# A helical minibinder against FlgN, one replacement at a time

The starting design was an 84-residue minibinder with two helices lying against the flagellar protein FlgN from Thermotogota. Its second helix supplied most of the hydrophobic contact, while the first touched an acidic stretch of the target.

Target sequence: MVQEVRELIEVFSEFENTVRENIELLKEQQQTMIDGEYDLFEELTFKQEEFDRKLRIIEQRRMTLSDSLCEALSLPEGSSILQIVERLGDEGRDLMISVTQMVEAIQELTFSRANLERMVQFQLSYIDFLQAGMSGTRKMQTYTPAGKSSNLRKTERFQGDG

Starting binder: MSKKEKYEELTKEINKELDFLVKAYKIVYPFYKFVDKDKDGKKDDDKIIFDFRKALLKLFIFILKINSEKLEVFLKNIFGDDDE

Computed backbone of the complex, before any changes:
């Protein structure tokens, strides 16, 4: 039982580390898009796919350890981590700390993903704008190479209500 | 249907979609690289480059969406359902 709890703490720590690696990958992808390095952006996009495979392996180990621990604690198979920690009492303190740290990392990841997704949506709109100029009149290109100056009249300030 | 069975079914379905999109992108990618390197002044080359960039960015958004959905499933499996 003590060994199984220790191994489960290691699983949640590995979960957290994998999430934090993904956060750093997103920061790198953001920079490649700012720098216009689309070949590197592509390479990092396929590394995002590896995140899923790592988490799947970790989750399989978690389920196995969790089921063994549930049996030893006389809990139903598939009991939640909170039920396991409650049954462990004082022995569950370090386990709950590791779970909390994983959740905090996931919240940071979610925020980082939303920010990068918004940048990507802006870039898609910019490419559409450039392509529309190519279809119409090439002399009417109004893009700015410096980036973020807006030539829009009404899309500002709307997100304040969200 | 059990929570584990439902989770595995969703994961398998999502992985199948992702594998298809990655394969499709990789089939088209060599043509993009060829066009970009051959820049001989043809006007259609710029359109092809922009189309590939849009495809890459859309693939990225799709991968992020899938990864976020899988992460939510992992959390539900760990903590239990919040009654959905």
């Amino acid at each position: 039982m003590v060994q199984e709890v220790r191994e489960l703490i290691e699983v949640f720590s590995e979960f957290e580390n994998t999430v934090r690696e993904n956060i750093e990958l997103l920061k790198e992808q953001q920079q490649t898009m700012i720098d216009g390095e689309y070949d590197l952006f592509e390479e990092l996009t396929f590394k995002q796919e590896e995140f899923d495979r790592k988490l799947r392996i970790i989750e399989q180990r978690r389920m196995t350890l969790s089921d063994s621990l549930c049996e030893a604690l006389s809990l139903p198979e598939g009991s939640s981590i909170l039920q396991i920690v409650e049954r462990l009492g004082d022995e569950g303190r370090d386990l709950m700390i590791s779970v909390t740290q994983m959740v905090e990392a996931i919240q940071e990841l979610t925020f980082s993903r939303a920010n990068l997704e918004r940048m990507v949506q802006f870039q898609l709109s910019y490419i559409d704008f450039l392509q529309a100029g190519m279809s119409g009149t090439r002399k009417m290109q109004t893009y700015t190479p410096a980036g973020k100056s807006s030539n829009l009249r009404k899309t500002e300030r709307f997100q304040g209500d969200g | 249907m059990s929570k584990k069975e439902k989770y595995e079914e969703l994961t398998k379905e999502i992985n199948k979609e992702l594998d298809f999109l990655v394969k499709a992108y990789k089939i088209v990618y060599p043509f993009y690289k060829f066009v970009d390197k051959d820049k001989d002044g043809k006007k259609d080359d710029d359109k092809i480059i922009f189309d590939f960039r849009k495809a890459l960015l859309k693939l990225f958004i799709f991968i992020l969406k899938i990864n976020s959905e899988k992460l939510e499933v992992f959390l539900k499996n760990i903590f239990g359902d919040d009654d959905e």

All structures and binding outcomes here are computed predictions, with no measurements behind them. Each mutant was made from the running best and compared with it.

## The acidic edge and the end of helix 2

Y29→I was predicted to be neutral. The binder's tyrosine had rested against target E42 and hydrogen-bonded to it. Isoleucine kept only the packing, which suggests the bond was dispensable.

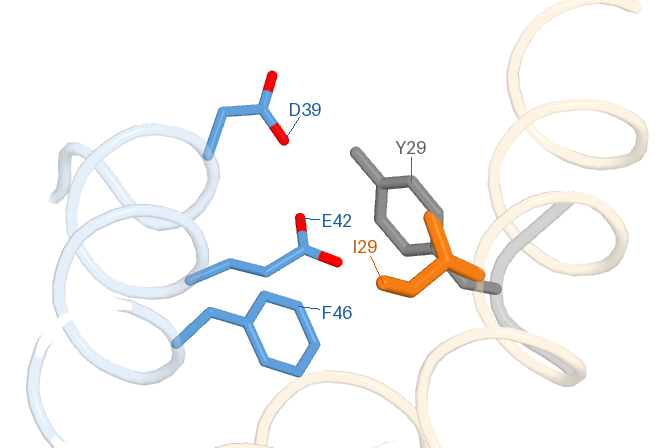
Y29→I beside target D39, E42 and F46, with the old side chain gray, the new one orange and target residues blue. These views use one predicted model apiece and draw its polar contacts as dashes; the text goes by what most predictions agree on, which may be fewer bonds.

I78→M left predicted binding about the same. Methionine exchanged side-chain contact with target F12 and I81 for F15, while still touching R62 and M102. The backbone hydrogen bond to target I81, which needs no particular side chain, survived.

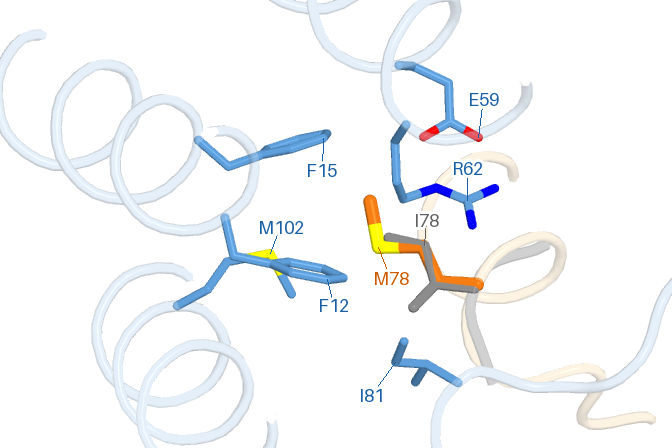
I78→M among target F12, F15, R62, I81 and M102.

## Along helix 2

L71→I was predicted to bind worse. Leucine had touched target F15 and I106, whereas isoleucine reached I106 and L109, and contacts along the binder's first helix rearranged. Branching closer to the backbone may have suited this hydrophobic site less well.

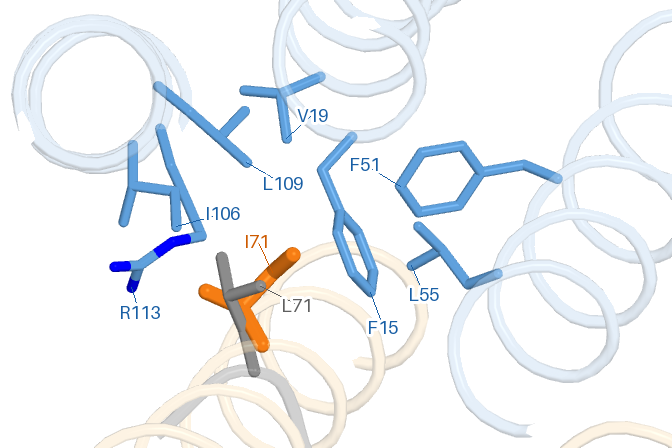
L71→I near target F15, I106 and L109.

S68→V gave a poorer predicted binder. Serine had hydrogen-bonded to target R113, but valine could only lean against it. A polar partner probably suited that arginine better in this pose.

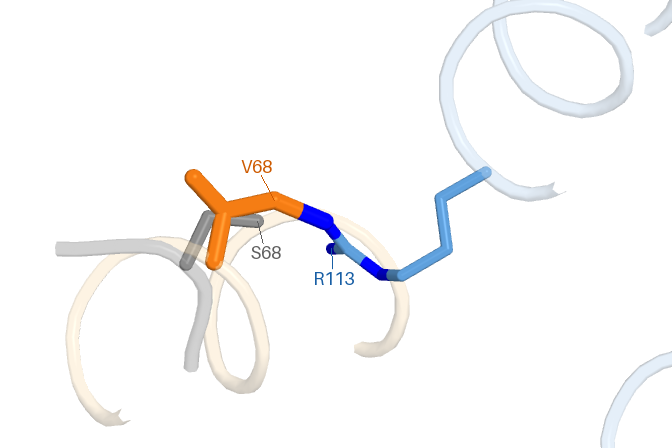
S68→V next to target R113.

With I78→F, predicted binding was essentially unchanged. The ring added target F15 and E59 and gave up packing against I81, though the backbone bond remained. Together with the methionine mutant, this suggested a site tolerant of different hydrophobic shapes.

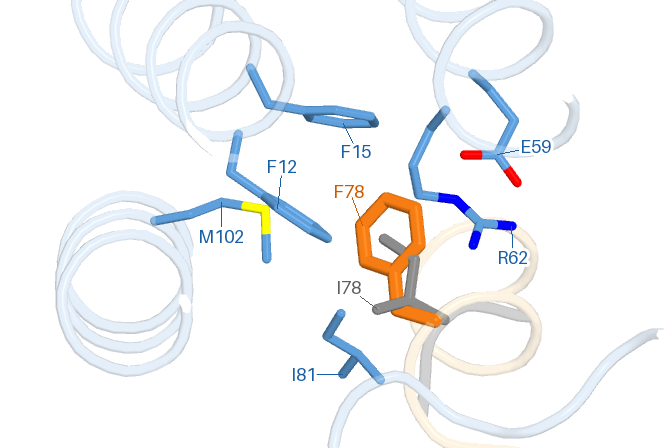
I78→F among target F12, F15, E59, R62, I81 and M102.

L64→F was predicted to be deleterious. Leucine had touched target R113, and phenylalanine extended to L26, L116 and E117 as well. However, binder S68 lost its hydrogen bond to R113, so the ring may have disturbed the arginine's surroundings.

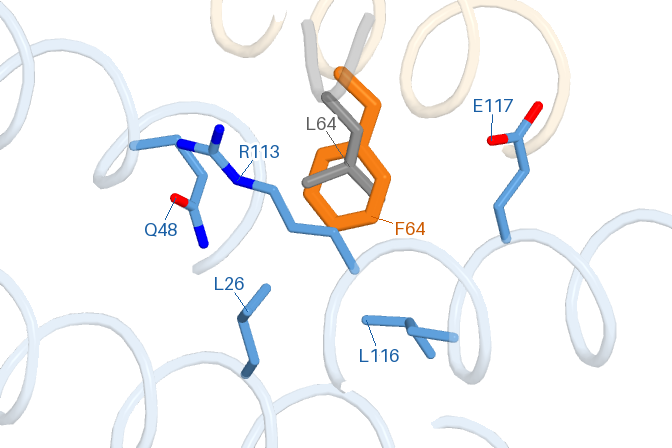
L64→F near target L26, R113, L116 and E117.

## Helix 1 opposite the target's F46 and E49

V22→F was predicted to bind better and became the running best. Valine had sat against target F46 and E49, yet phenylalanine made no consistent target contact. The pose shifted, ending an unfavorable approach between binder D19 and target E49 and bringing binder F74 against target R56. Relief of charge repulsion may have helped, but it also occurred with L64→F, so the contacts do not fully explain the gain.

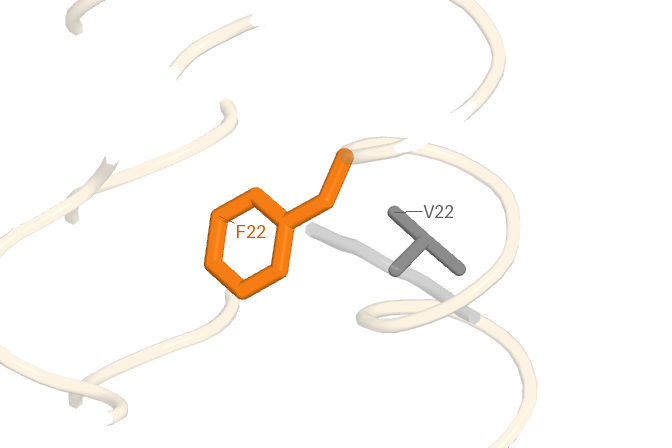
V22→F with the old binder laid onto the new pose and no target residue close enough to draw.

## The hydrophobic face and its margins

F74→V, made with F22 now in place, was predicted to be neutral. Phenylalanine had lain against target L55, R56 and E59. In a shifted pose, valine kept L55 and E59 and traded R56 for F15, so a ring seemed unnecessary.

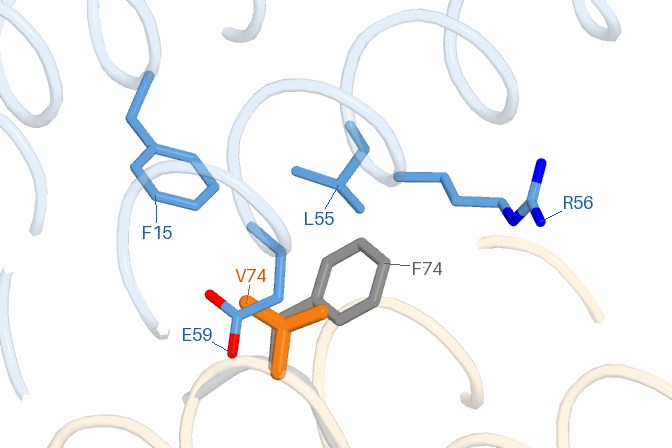
F74→V near target F15, L55, R56 and E59.

Predicted binding was weaker with L57→F. Leucine had nestled among target Y38, F41, V120, Q123 and L124. Phenylalanine kept these and added M33 and I127 as the pose moved. The longer contact list does not explain the loss, though the ring may have been too bulky for a site leucine already filled.

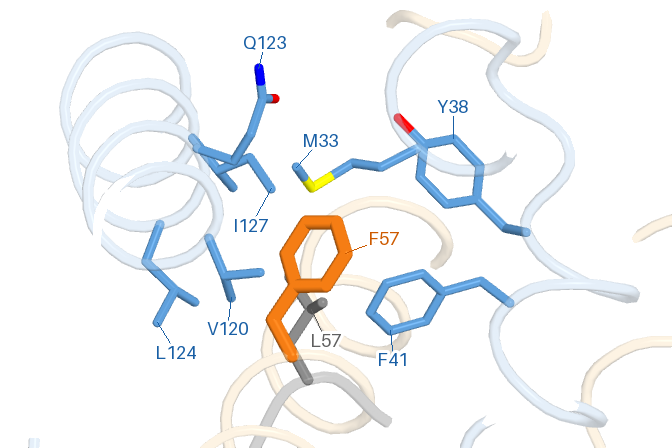
L57→F among target M33, Y38, F41, V120, Q123, L124 and I127.

L71→R was predicted to bind far worse. Leucine had packed against target I106, and with arginine no reliable bound arrangement emerged. Forcing a long, charged side chain into a hydrophobic site was the likely cost.

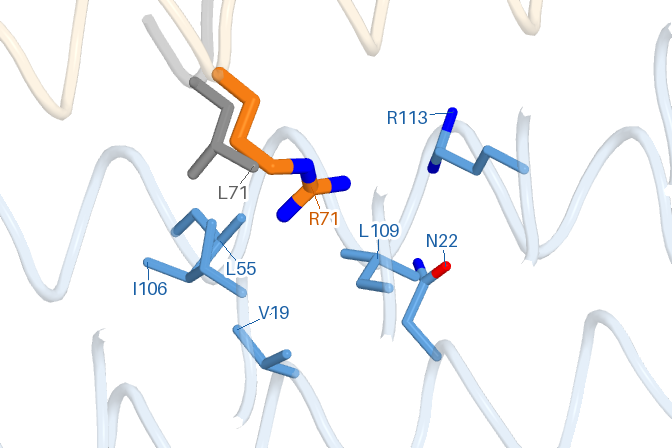
L71→R near target L55, I106, L109 and R113.

F74→P made a much poorer predicted binder. Proline retained target E59 but lost L55 and R56, and the shifted pose also separated binder F60 from target T45. Since valine was tolerated, small size seems a less likely cause than proline's disruption of helical hydrogen bonding.

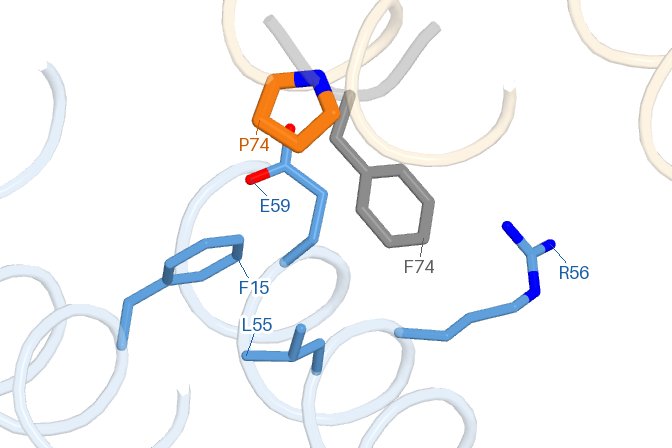
F74→P near target F15, L55, R56 and E59.

L59→Q was predicted to be deleterious. The binder's leucine had no persistent target contact, whereas glutamine touched target T45 in an altered pose. That does not account for the decline, and leucine may instead have supported the binder's own fold.

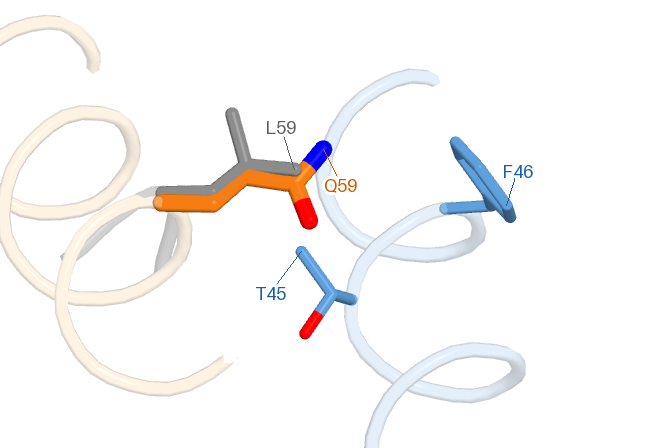
L59→Q beside target T45 and F46.

F79→Y made little difference to predicted binding. Tyrosine stayed against target I81, L82 and V103 but lost V99. The pose moved and binder K4 formed a salt bridge with target D67. The patch apparently accommodated the hydroxyl without rewarding it.

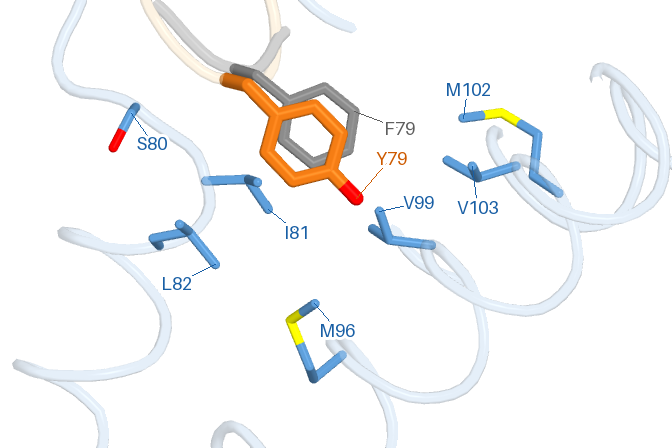
F79→Y among target I81, L82, V99 and V103.

F52→N was predicted to bind about equally well. Phenylalanine had only grazed target Y38, D39 and E42, and asparagine made no lasting contact. Although the pose shifted, this peripheral ring seemed to have contributed little.

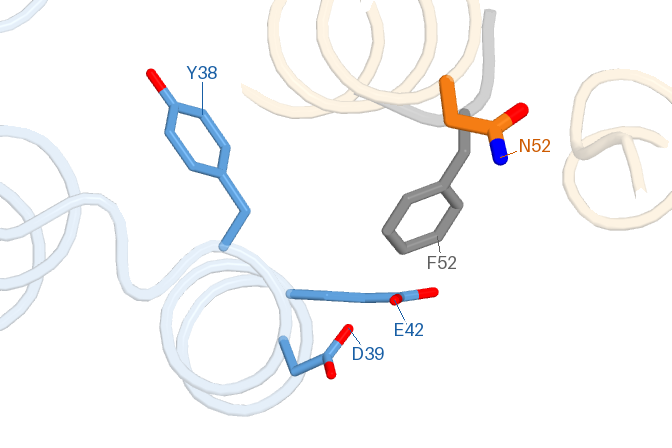
F52→N near target Y38, D39 and E42.

## Helix 2 near the target's I106 and E59

L71→I, this time alongside F22, was again predicted to bind worse. Isoleucine kept target I106 and added L109, while the pose shifted and binder R53 and L57 lost target Y38. Seeing this outcome in both backgrounds strengthened the inference that shape mattered here as well as hydrophobicity.

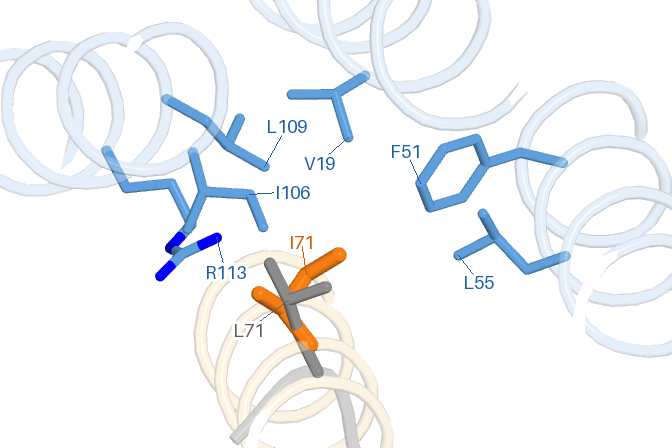
L71→I near target L55, I106 and L109.

F74→Y was predicted to be neutral. Tyrosine preserved contact with target L55, R56 and E59 and picked up F15 as the pose adjusted. The position thus appeared permissive, provided the helix stayed intact.

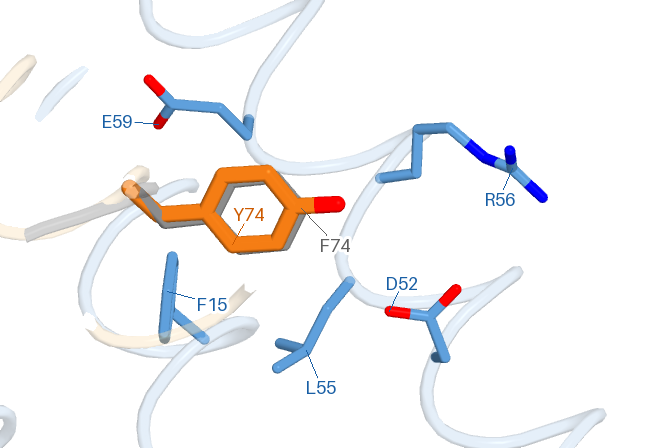
F74→Y near target F15, L55, R56 and E59.

N77→Y gave stronger predicted binding and was carried forward. Asparagine had only brushed target E59 and R62, and tyrosine made similarly faint contact with R62 and G78. The pose shifted, letting binder K4 form salt bridges with target D67 and E77, while binder L57 lost target Y38 and Q123. The benefit was probably indirect, although the D67 bridge had also appeared with F79→Y without a gain.

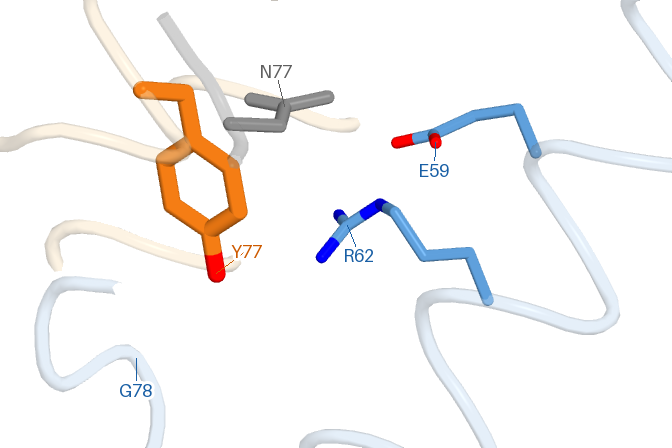
N77→Y near target E59, R62 and G78.

## What the FlgN surface asks of a binder

The best design overall carried V22→F/N77→Y and was predicted to bind far better than the start, with a confidently modelled interface.

Final binder: MSKKEKYEELTKEINKELDFLFKAYKIVYPFYKFVDKDKDGKKDDDKIIFDFRKALLKLFIFILKINSEKLEVFLKYIFGDDDE

In this complex, binder F22 did touch target Q48 and E49, and binder D19 paired with target R56.

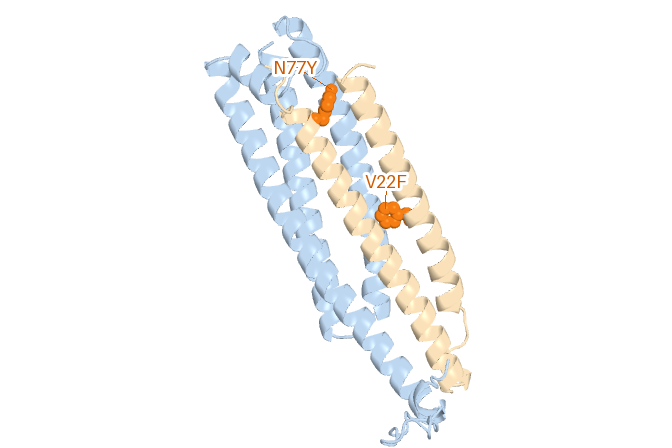
The final complex, with the target pale blue, the binder pale orange and side chains differing from the start as orange spheres.

The predictions favored a long hydrophobic stripe on helix 2. Binder F50, L57, F60 and I61 covered the target surface around F41, V120, L124 and I127, while L71, F74, L75 and F79 covered F15, I106, V103 and L82. Of these, F50, F60, I61 and L75 were never varied, so their importance rests on contacts alone. Leucine was preferred to the alternatives tried at binder positions 57, 64 and 71, whereas 74, 78 and 79 accepted other nonpolar or aromatic side chains.

Around that stripe, the models favored complementary charges: binder K4 with target D67 and E77, K33 with D39 and E42, K54 with D128, and K65 with E117. Aromatic residues at binder positions 22 and 77 improved predicted binding, probably through the overall pose.

The predictions argued most strongly against arginine at binder position 71 and proline at 74. They also disfavored phenylalanine at 57 or 64, isoleucine at 71, valine at 68 and glutamine at 59. Touching more of the target was no guarantee of a better predicted binder.